# Changing a minibinder against a cysteine hydrolase

The target is a cysteine hydrolase from the Terrabacteria group.

Target sequence: MARKRVALLVIDMQNDFVGPAPVMKCEGGRDIIPRVIEVVRAARQAGVPVIHVIQEHRRQLVDFGRELDVSPVHCVEGTPGARPVEGLEPEGDDFVVIKRRFSGFLHTDLDLLLKGLGVERLIITGVATDGCVRATAVDAHQLGYRVSVVGDCVAGATMERHAGALLSLATLQPEGVIDQKRAEEILKE

Starting binder: DDDDDDDDDAEAARRLARTYIKRYAAGDGGFSLRMLYALVVILFLATGDEDEVRDLMREFKAAGVSPEALKELRDRFRRYVERRRRR

In silico complex, binder last:
Amino acid sequence: MARKRVALLVIDMQNDFVGPAPVMKCEGGRDIIPRVIEVVRAARQAGVPVIHVIQEHRRQLVDFGRELDVSPVHCVEGTPGARPVEGLEPEGDDFVVIKRRFSGFLHTDLDLLLKGLGVERLIITGVATDGCVRATAVDAHQLGYRVSVVGDCVAGATMERHAGALLSLATLQPEGVIDQKRAEEILKE
Amino acid sequence: DDDDDDDDDAEAARRLARTYIKRYAAGDGGFSLRMLYALVVILFLATGDEDEVRDLMREFKAAGVSPEALKELRDRFRRYVERRRRR
């Protein structure tokens, strides 16, 4: 694989968040699916690593931390809810990172993988803008990555939380929030 | 102390909106109605200023956003403001 300095993150595009009957519904979450598919396709065509960051909890329910104080059980291993939505299954040389917290970095090997791939910049898609996307973007920033969240390829718990998270991310770094066209330009560089 | 943070948010919101409008006017962006509305809410959260939101709507119109989309954005924003006032 030619070394690319960019990777595409696809965060939590799973049935329990954005499927037809999600237990953890994101407002507009189904609407972003076609656009995320387009960006994933662009990344694959450009030889950019695609990394699926998947929330998957053990069936014993021992690894939710404080999440169950405010959320129903979701994304449990072996359930339909934990599966990627149709059209966003990992394919070919795609990478998969399993997480059990909001951030894709916390208690995972994501940073190790990115370092091994020589990645310096992250293009981020998925859900929720105000949860896992935001936490992952902030951790990536703190770890020294360039970070761009694709505005039309993320959805929050509500529109208002989504908007607030995007405002926060737009102040995080230059190009902290970009449109899909700009994302595709960066992927081809 | 943190009044500068509020000004930074307003500047960031305006910059983001300007970037998206520029791409829309150039024909480069197939922006969803959802993202256009997100920009409206972002600007309002950052400024608290309905006049700036009206200005943004005029910029959307000048950039080629359809009358049907503009009506939906205005109607949705009106409902959003109504909900916040109900306390």

All structures and binding outcomes here are computed predictions, not measurements.

## 1. A12V

Binder Ala12, in helix 1, grazes target Thr171. True or false: A12V is predicted to outperform the starting design.

False, it is expected to underperform. Valine rests against target Ala170 and Thr171, added contact that does not explain the decline.

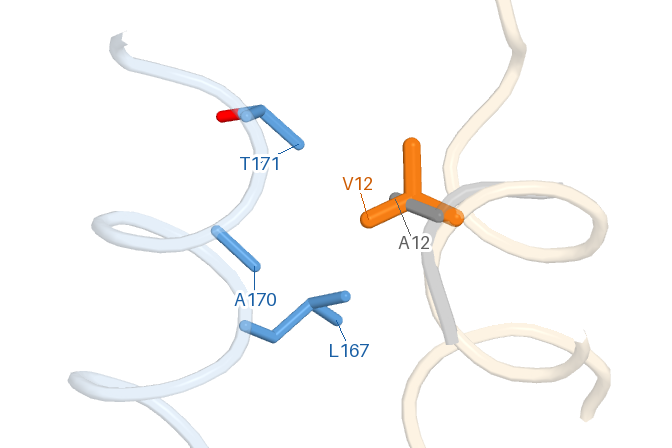
A12V, with the old side chain gray, the new one orange, and target Leu167, Ala170 and Thr171 blue. The close-ups each come from a single predicted structure, whose polar contacts are dashed; the text goes by what most predictions agree on, which may be fewer bonds.

## 2. I42V

Binder Ile42, in helix 2, sits against Ala163, Leu166 and Leu167 on a target helix. What does I42V do to affinity?

It lowers predicted affinity. Valine, one carbon smaller, no longer reaches target Leu166 and probably fills this hydrophobic patch less well.

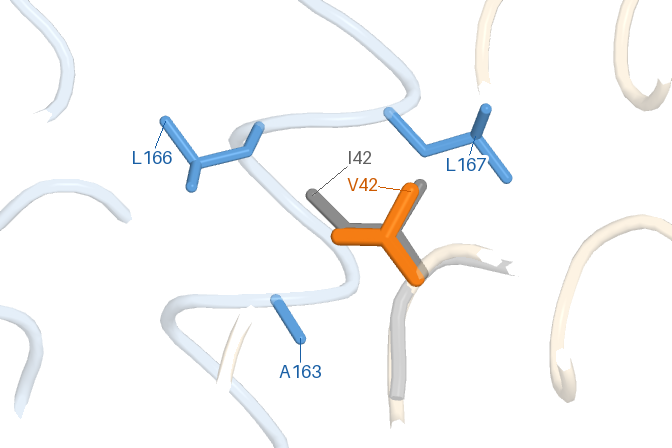
I42V beside target Ala163, Leu166 and Leu167.

## 3. Y24R/G30D/M35R

Binder Tyr24 has no steady partner, Gly30 makes a backbone hydrogen bond to target Arg35, and Met35 covers target Gly151, Asp152 and Leu166. Is Y24R/G30D/M35R at least as good as the starting design?

Yes, it is predicted to match it, so the starting design stays. The binder's new Arg35 forms a salt bridge with target Asp152, which Arg24 brushes. Position 30 loses its hydrogen bond and binder Tyr20 loses contacts, so gains and losses may cancel.

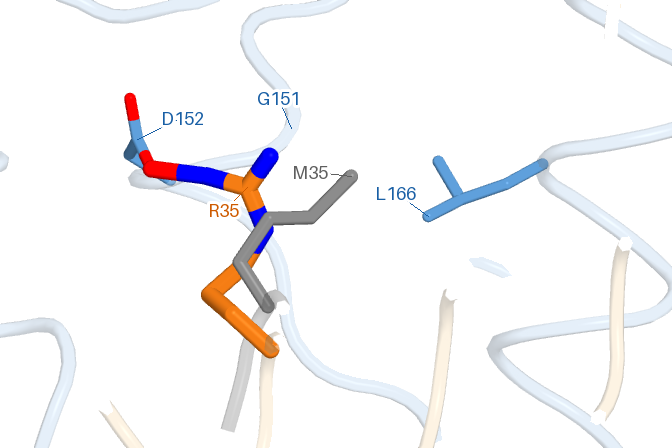
M35R beside target Gly151, Asp152 and Leu166.

## 4. M35F

Binder Met35 lies against the target's Gly151–Asp152 loop and Leu166. Is M35F worth making?

Probably, yes: a gain in binding is predicted, and this becomes the best design so far. Phenylalanine gives up target Leu166 but stays on the loop, where a flat, rigid ring may suit the exposed backbone at glycine. Binder Tyr80 and Arg84 also gain polar contacts with target Glu160.

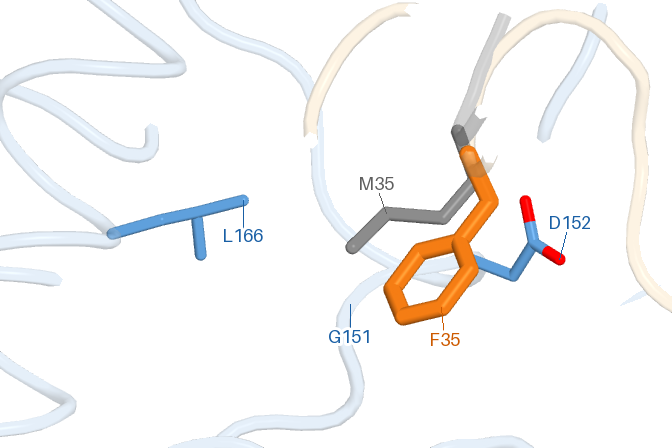
M35F beside target Gly151, Asp152 and Leu166.

## 5. Y20N/R23Q/I42A

Binder Tyr20 hydrogen-bonds to the backbone of target Val177 and Asp179, Arg23 pairs with target Asp179 and Glu185, and Ile42 fills the hydrophobic patch. Does Y20N/R23Q/I42A help, hurt or make no difference?

It hurts predicted binding greatly. Asn20 keeps the backbone bonds, but Gln23 rests on target Arg182 without either salt bridge, and Ala42 reaches only target Ala163. Lost charge pairing and lost packing could both contribute.

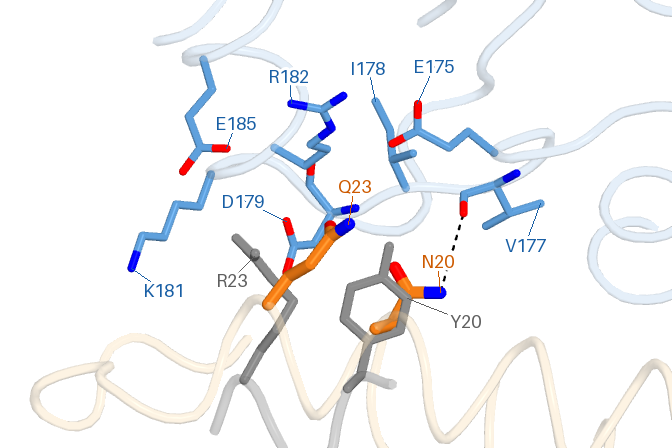
Y20N and R23Q near target Val177, Asp179, Arg182 and Glu185.

## 6. L16K/G29V/F35Y

Binder Leu16 contacts target Val177, Gly29 skims target Lys181, and Phe35 covers target Gly151 and Asp152. True or false: L16K/G29V/F35Y is predicted to outperform the best design so far.

False, it is expected to do far worse. The candidate cannot be placed reliably on the target, so its contacts are unknown. A charge at a hydrophobic contact is one possible cause, but none of the changes is isolated.

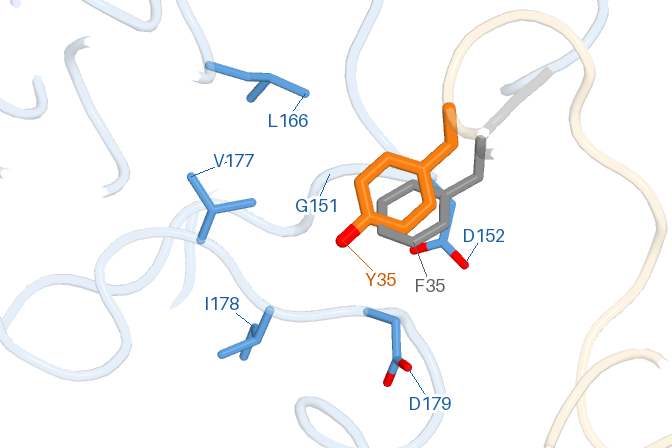
F35Y with target Gly151, Asp152, Leu166 and Val177.

## 7. F31K/R34I/R84I

Binder Phe31 leans on target Asp179, Arg34 hydrogen-bonds to target His162 and the Val154 backbone, and Arg84 pairs with target Glu160. What does F31K/R34I/R84I do to affinity?

It lowers modelled affinity sharply. Lys31 only grazes target Arg35, and Ile84 has no lasting contact. Ile34 meets target Gly28 and Met159, but its side chain cannot form hydrogen bonds. The missing polar links plausibly account for part of the drop.

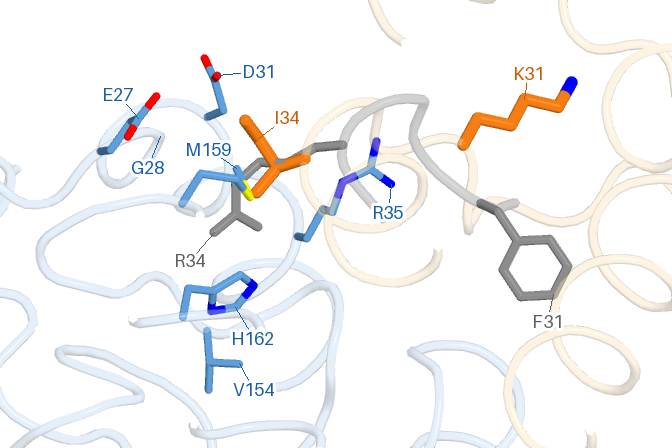
R34I and F31K near target Gly28, Arg35, Val154, Met159 and His162.

## 8. L16V/D28Y/F35S

Binder Leu16 touches target Val177, Asp28 brushes target Lys181, and Phe35 lies on the target's Gly151–Asp152 loop. Does L16V/D28Y/F35S at least equal the best design so far?

No, it is predicted to fall far short. Tyr28 rests on target Lys181 and Ser35 hydrogen-bonds to target Asp152, while Val16 just reaches target Ala170. These contacts apparently cannot replace the bulk removed at positions 16 and 35.

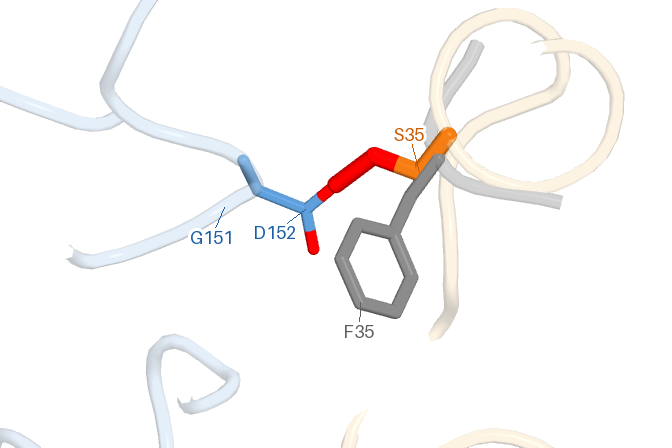
F35S beside target Gly151 and Asp152.

## 9. I42G

Binder Ile42 spans target Ala163, Leu166 and Leu167. Is I42G worth trying?

Probably not, as binding is predicted to fall steeply. Glycine keeps only a faint contact with target Ala163, which binder Leu45 also stops touching. Removing the side chain likely leaves the patch uncovered and may loosen helix 2.

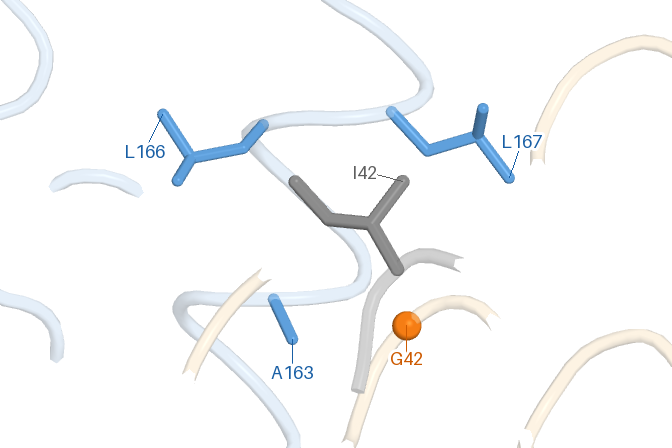
I42G beside target Ala163, Leu166 and Leu167.

## 10. V40L

Binder Val40, in helix 2, makes no consistent contact with the target. Is V40L helpful, harmful or neutral?

It is predicted to be harmful. Leucine also stays clear of the target, while binder Arg87 gains a salt bridge to target Glu160. The contacts do not account for this result.

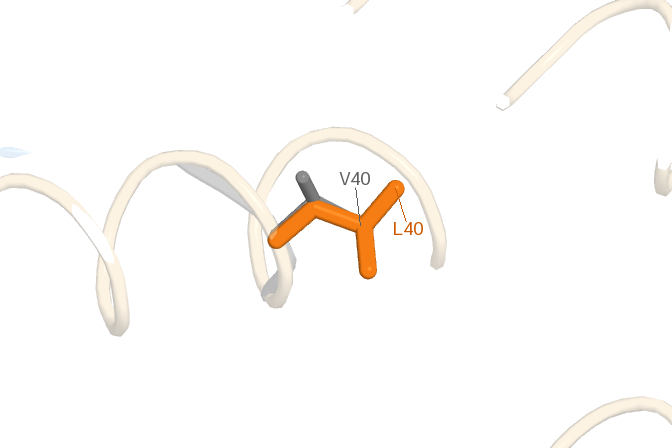
V40L, with no target residue close enough to be drawn.

## 11. G29Y/G30Y/R34M

In a binder loop, Gly29 skims target Lys181 and the Gly30 backbone bonds to target Arg35. Binder Arg34 bonds to target Val154 and His162. True or false: G29Y/G30Y/R34M is predicted to beat the best design so far.

False, its computed binding is far worse, and no dependable arrangement of the complex emerges. Tyrosines may restrict a loop that relies on glycine's flexibility, and methionine cannot reproduce arginine's hydrogen bonds.

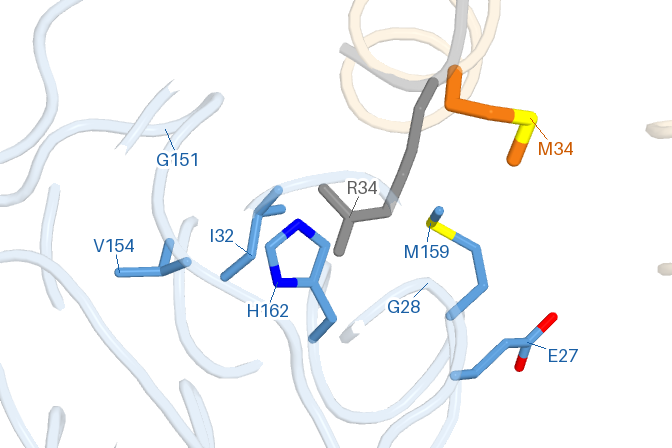
R34M, laid onto the earlier design's pose, near target Gly28, Val154, Met159 and His162.

## 12. A12V

In the binder carrying M35F, Ala12 still lightly touches target Thr171. What does A12V do to affinity here?

Nothing meaningful: predicted affinity holds steady, and the change is not kept. Valine contacts target Leu167, Ala170 and Thr171, while binder Arg23 loses its salt bridge to target Glu185. As in candidate 1, extra contact here brings no predicted gain.

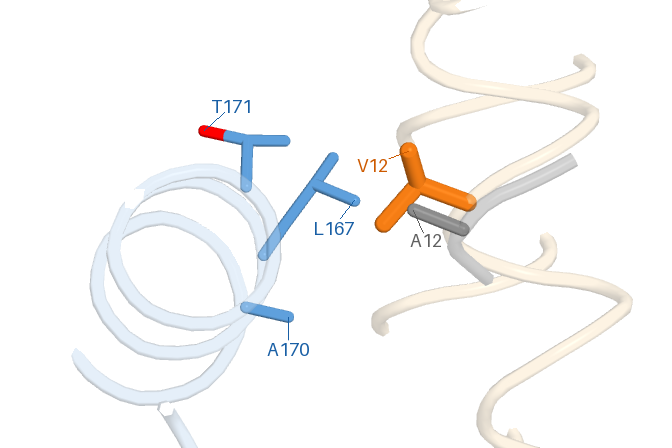
A12V beside target Leu167, Ala170 and Thr171.

## 13. A12V/R34H/Y80W

Binder Ala12 grazes target Thr171, Arg34 bonds to target Val154 and His162, and Tyr80, in helix 4, hydrogen-bonds to target Glu160. Does A12V/R34H/Y80W clear the bar set by the best design so far?

Yes, it is predicted to surpass it, and all three changes carry forward. His34 keeps both hydrogen bonds while nestling against target Gly28, Ile32 and Ala155. Val12 meets target Leu167 and Thr171, and Trp80 lies on Glu160 without the hydrogen bond. Histidine's compact polar ring may suit its site, but no candidate separates its effect from tryptophan's or from the combination.

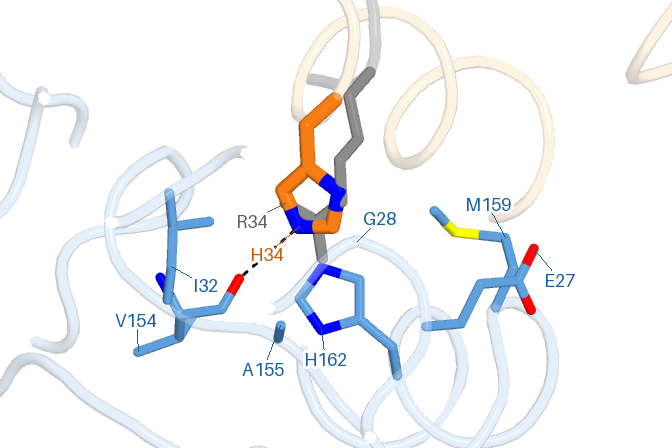
R34H among target Gly28, Ile32, Val154, Ala155 and His162.

## 14. Y37L

Binder Tyr37, in helix 2, rests on target Met159. Is Y37L worthwhile?

Probably not, since weaker binding is predicted. Leucine still touches Met159, but binder His34 loses its hold on target Val154 and Ala155. The aromatic ring may help seat this stretch of helix.

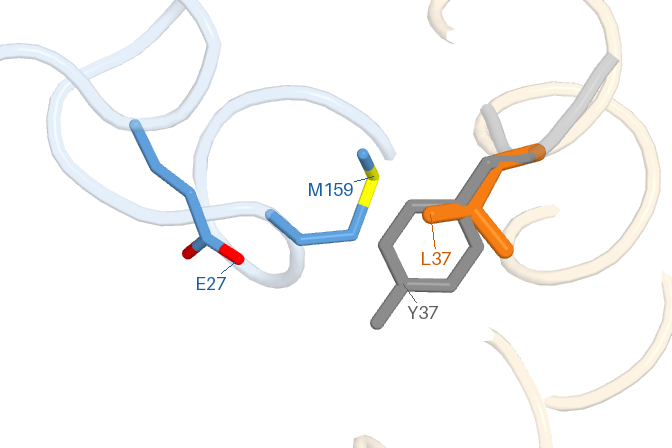
Y37L beside target Glu27 and Met159.

## 15. G29A/L45R/V81L

Binder Gly29 brushes target Lys181, Leu45 sits on target Ala163, and Val81 has no steady partner. Does G29A/L45R/V81L help, hurt or leave binding unchanged?

It hurts predicted binding badly. Arg45 trades Ala163 for salt bridges with target Glu27 and Glu160, Ala29 skims target Val177, and Leu81 remains unengaged. Binder Val12, Leu16 and His34 each lose a contact, suggesting that the binder shifts at the expense of its hydrophobic fit.

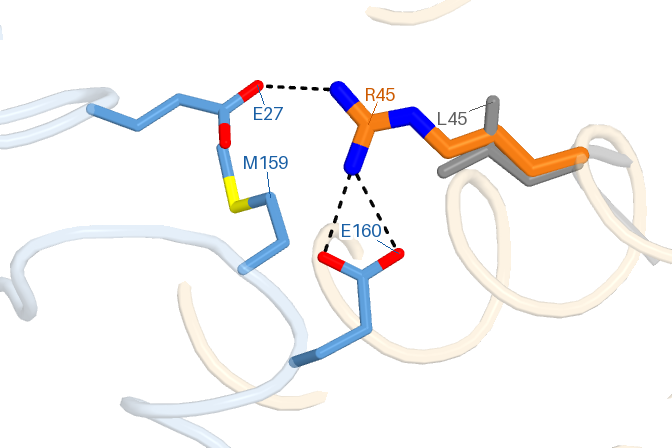
L45R, with the old binder laid onto the new pose, near target Glu27, Met159 and Glu160.

## 16. L16Y/R23E/A38S

Binder Leu16 contacts target Ala170 and Val177, Arg23 pairs with target Asp179 and Glu185, and Ala38 touches target Met159. True or false: L16Y/R23E/A38S is predicted to outperform the best design so far.

False, it is expected to underperform by a wide margin. Tyr16 bonds to the target's Val177 backbone and Ser38 stays on Met159. Glu23 makes a backbone hydrogen bond to target Lys181 but loses both salt bridges and puts negative charge beside Asp179. That reversal is a likely contributor, though it is not tested alone.

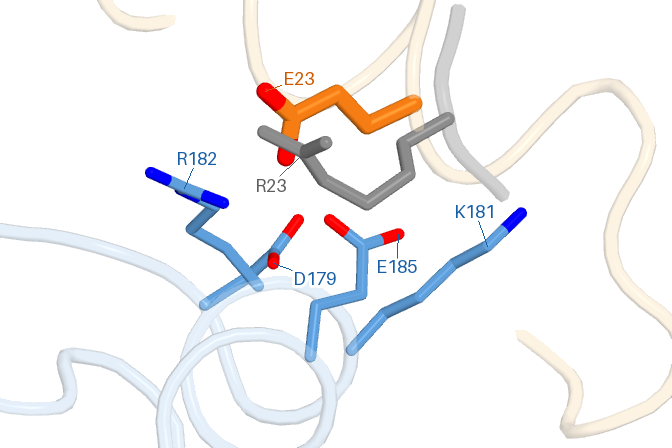
R23E near target Asp179, Lys181, Arg182 and Glu185.

## The resulting design

The best design overall is candidate 13, carrying A12V/R34H/M35F/Y80W. It is predicted to bind far better than the start, with a confidently modelled interface.

Final binder: DDDDDDDDDAEVARRLARTYIKRYAAGDGGFSLHFLYALVVILFLATGDEDEVRDLMREFKAAGVSPEALKELRDRFRRWVERRRRR

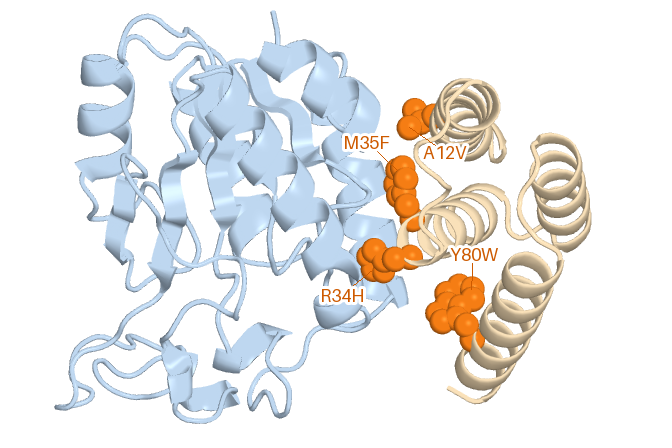
The whole final complex, with the target pale blue, the binder pale orange and side chains that differ from the start as orange spheres.

## What this target wants

The predictions favor a hydrophobic face on binder helix 2. Single changes give the clearest support: phenylalanine at 35 over target Gly151 and Asp152, tyrosine at 37 on target Met159, and isoleucine at 42 across target Ala163, Leu166 and Leu167.

Combined changes suggest, less firmly, keeping binder Leu16 and Leu45, the loop glycines at 29 and 30, and a positive charge at 23 facing target Asp179 and Glu185. Position 34 appears to need hydrogen bonds to target Val154 and His162. Histidine supplies them in the best design, where binder Trp80, Arg84 and Arg87 also engage target Glu160.

The predictions argue against shrinking position 42 and, more tentatively, against removing the positive charge at 23 or putting charges at 16 and 45. New salt bridges or extra contacts do not ensure a predicted gain, especially when existing packing is lost.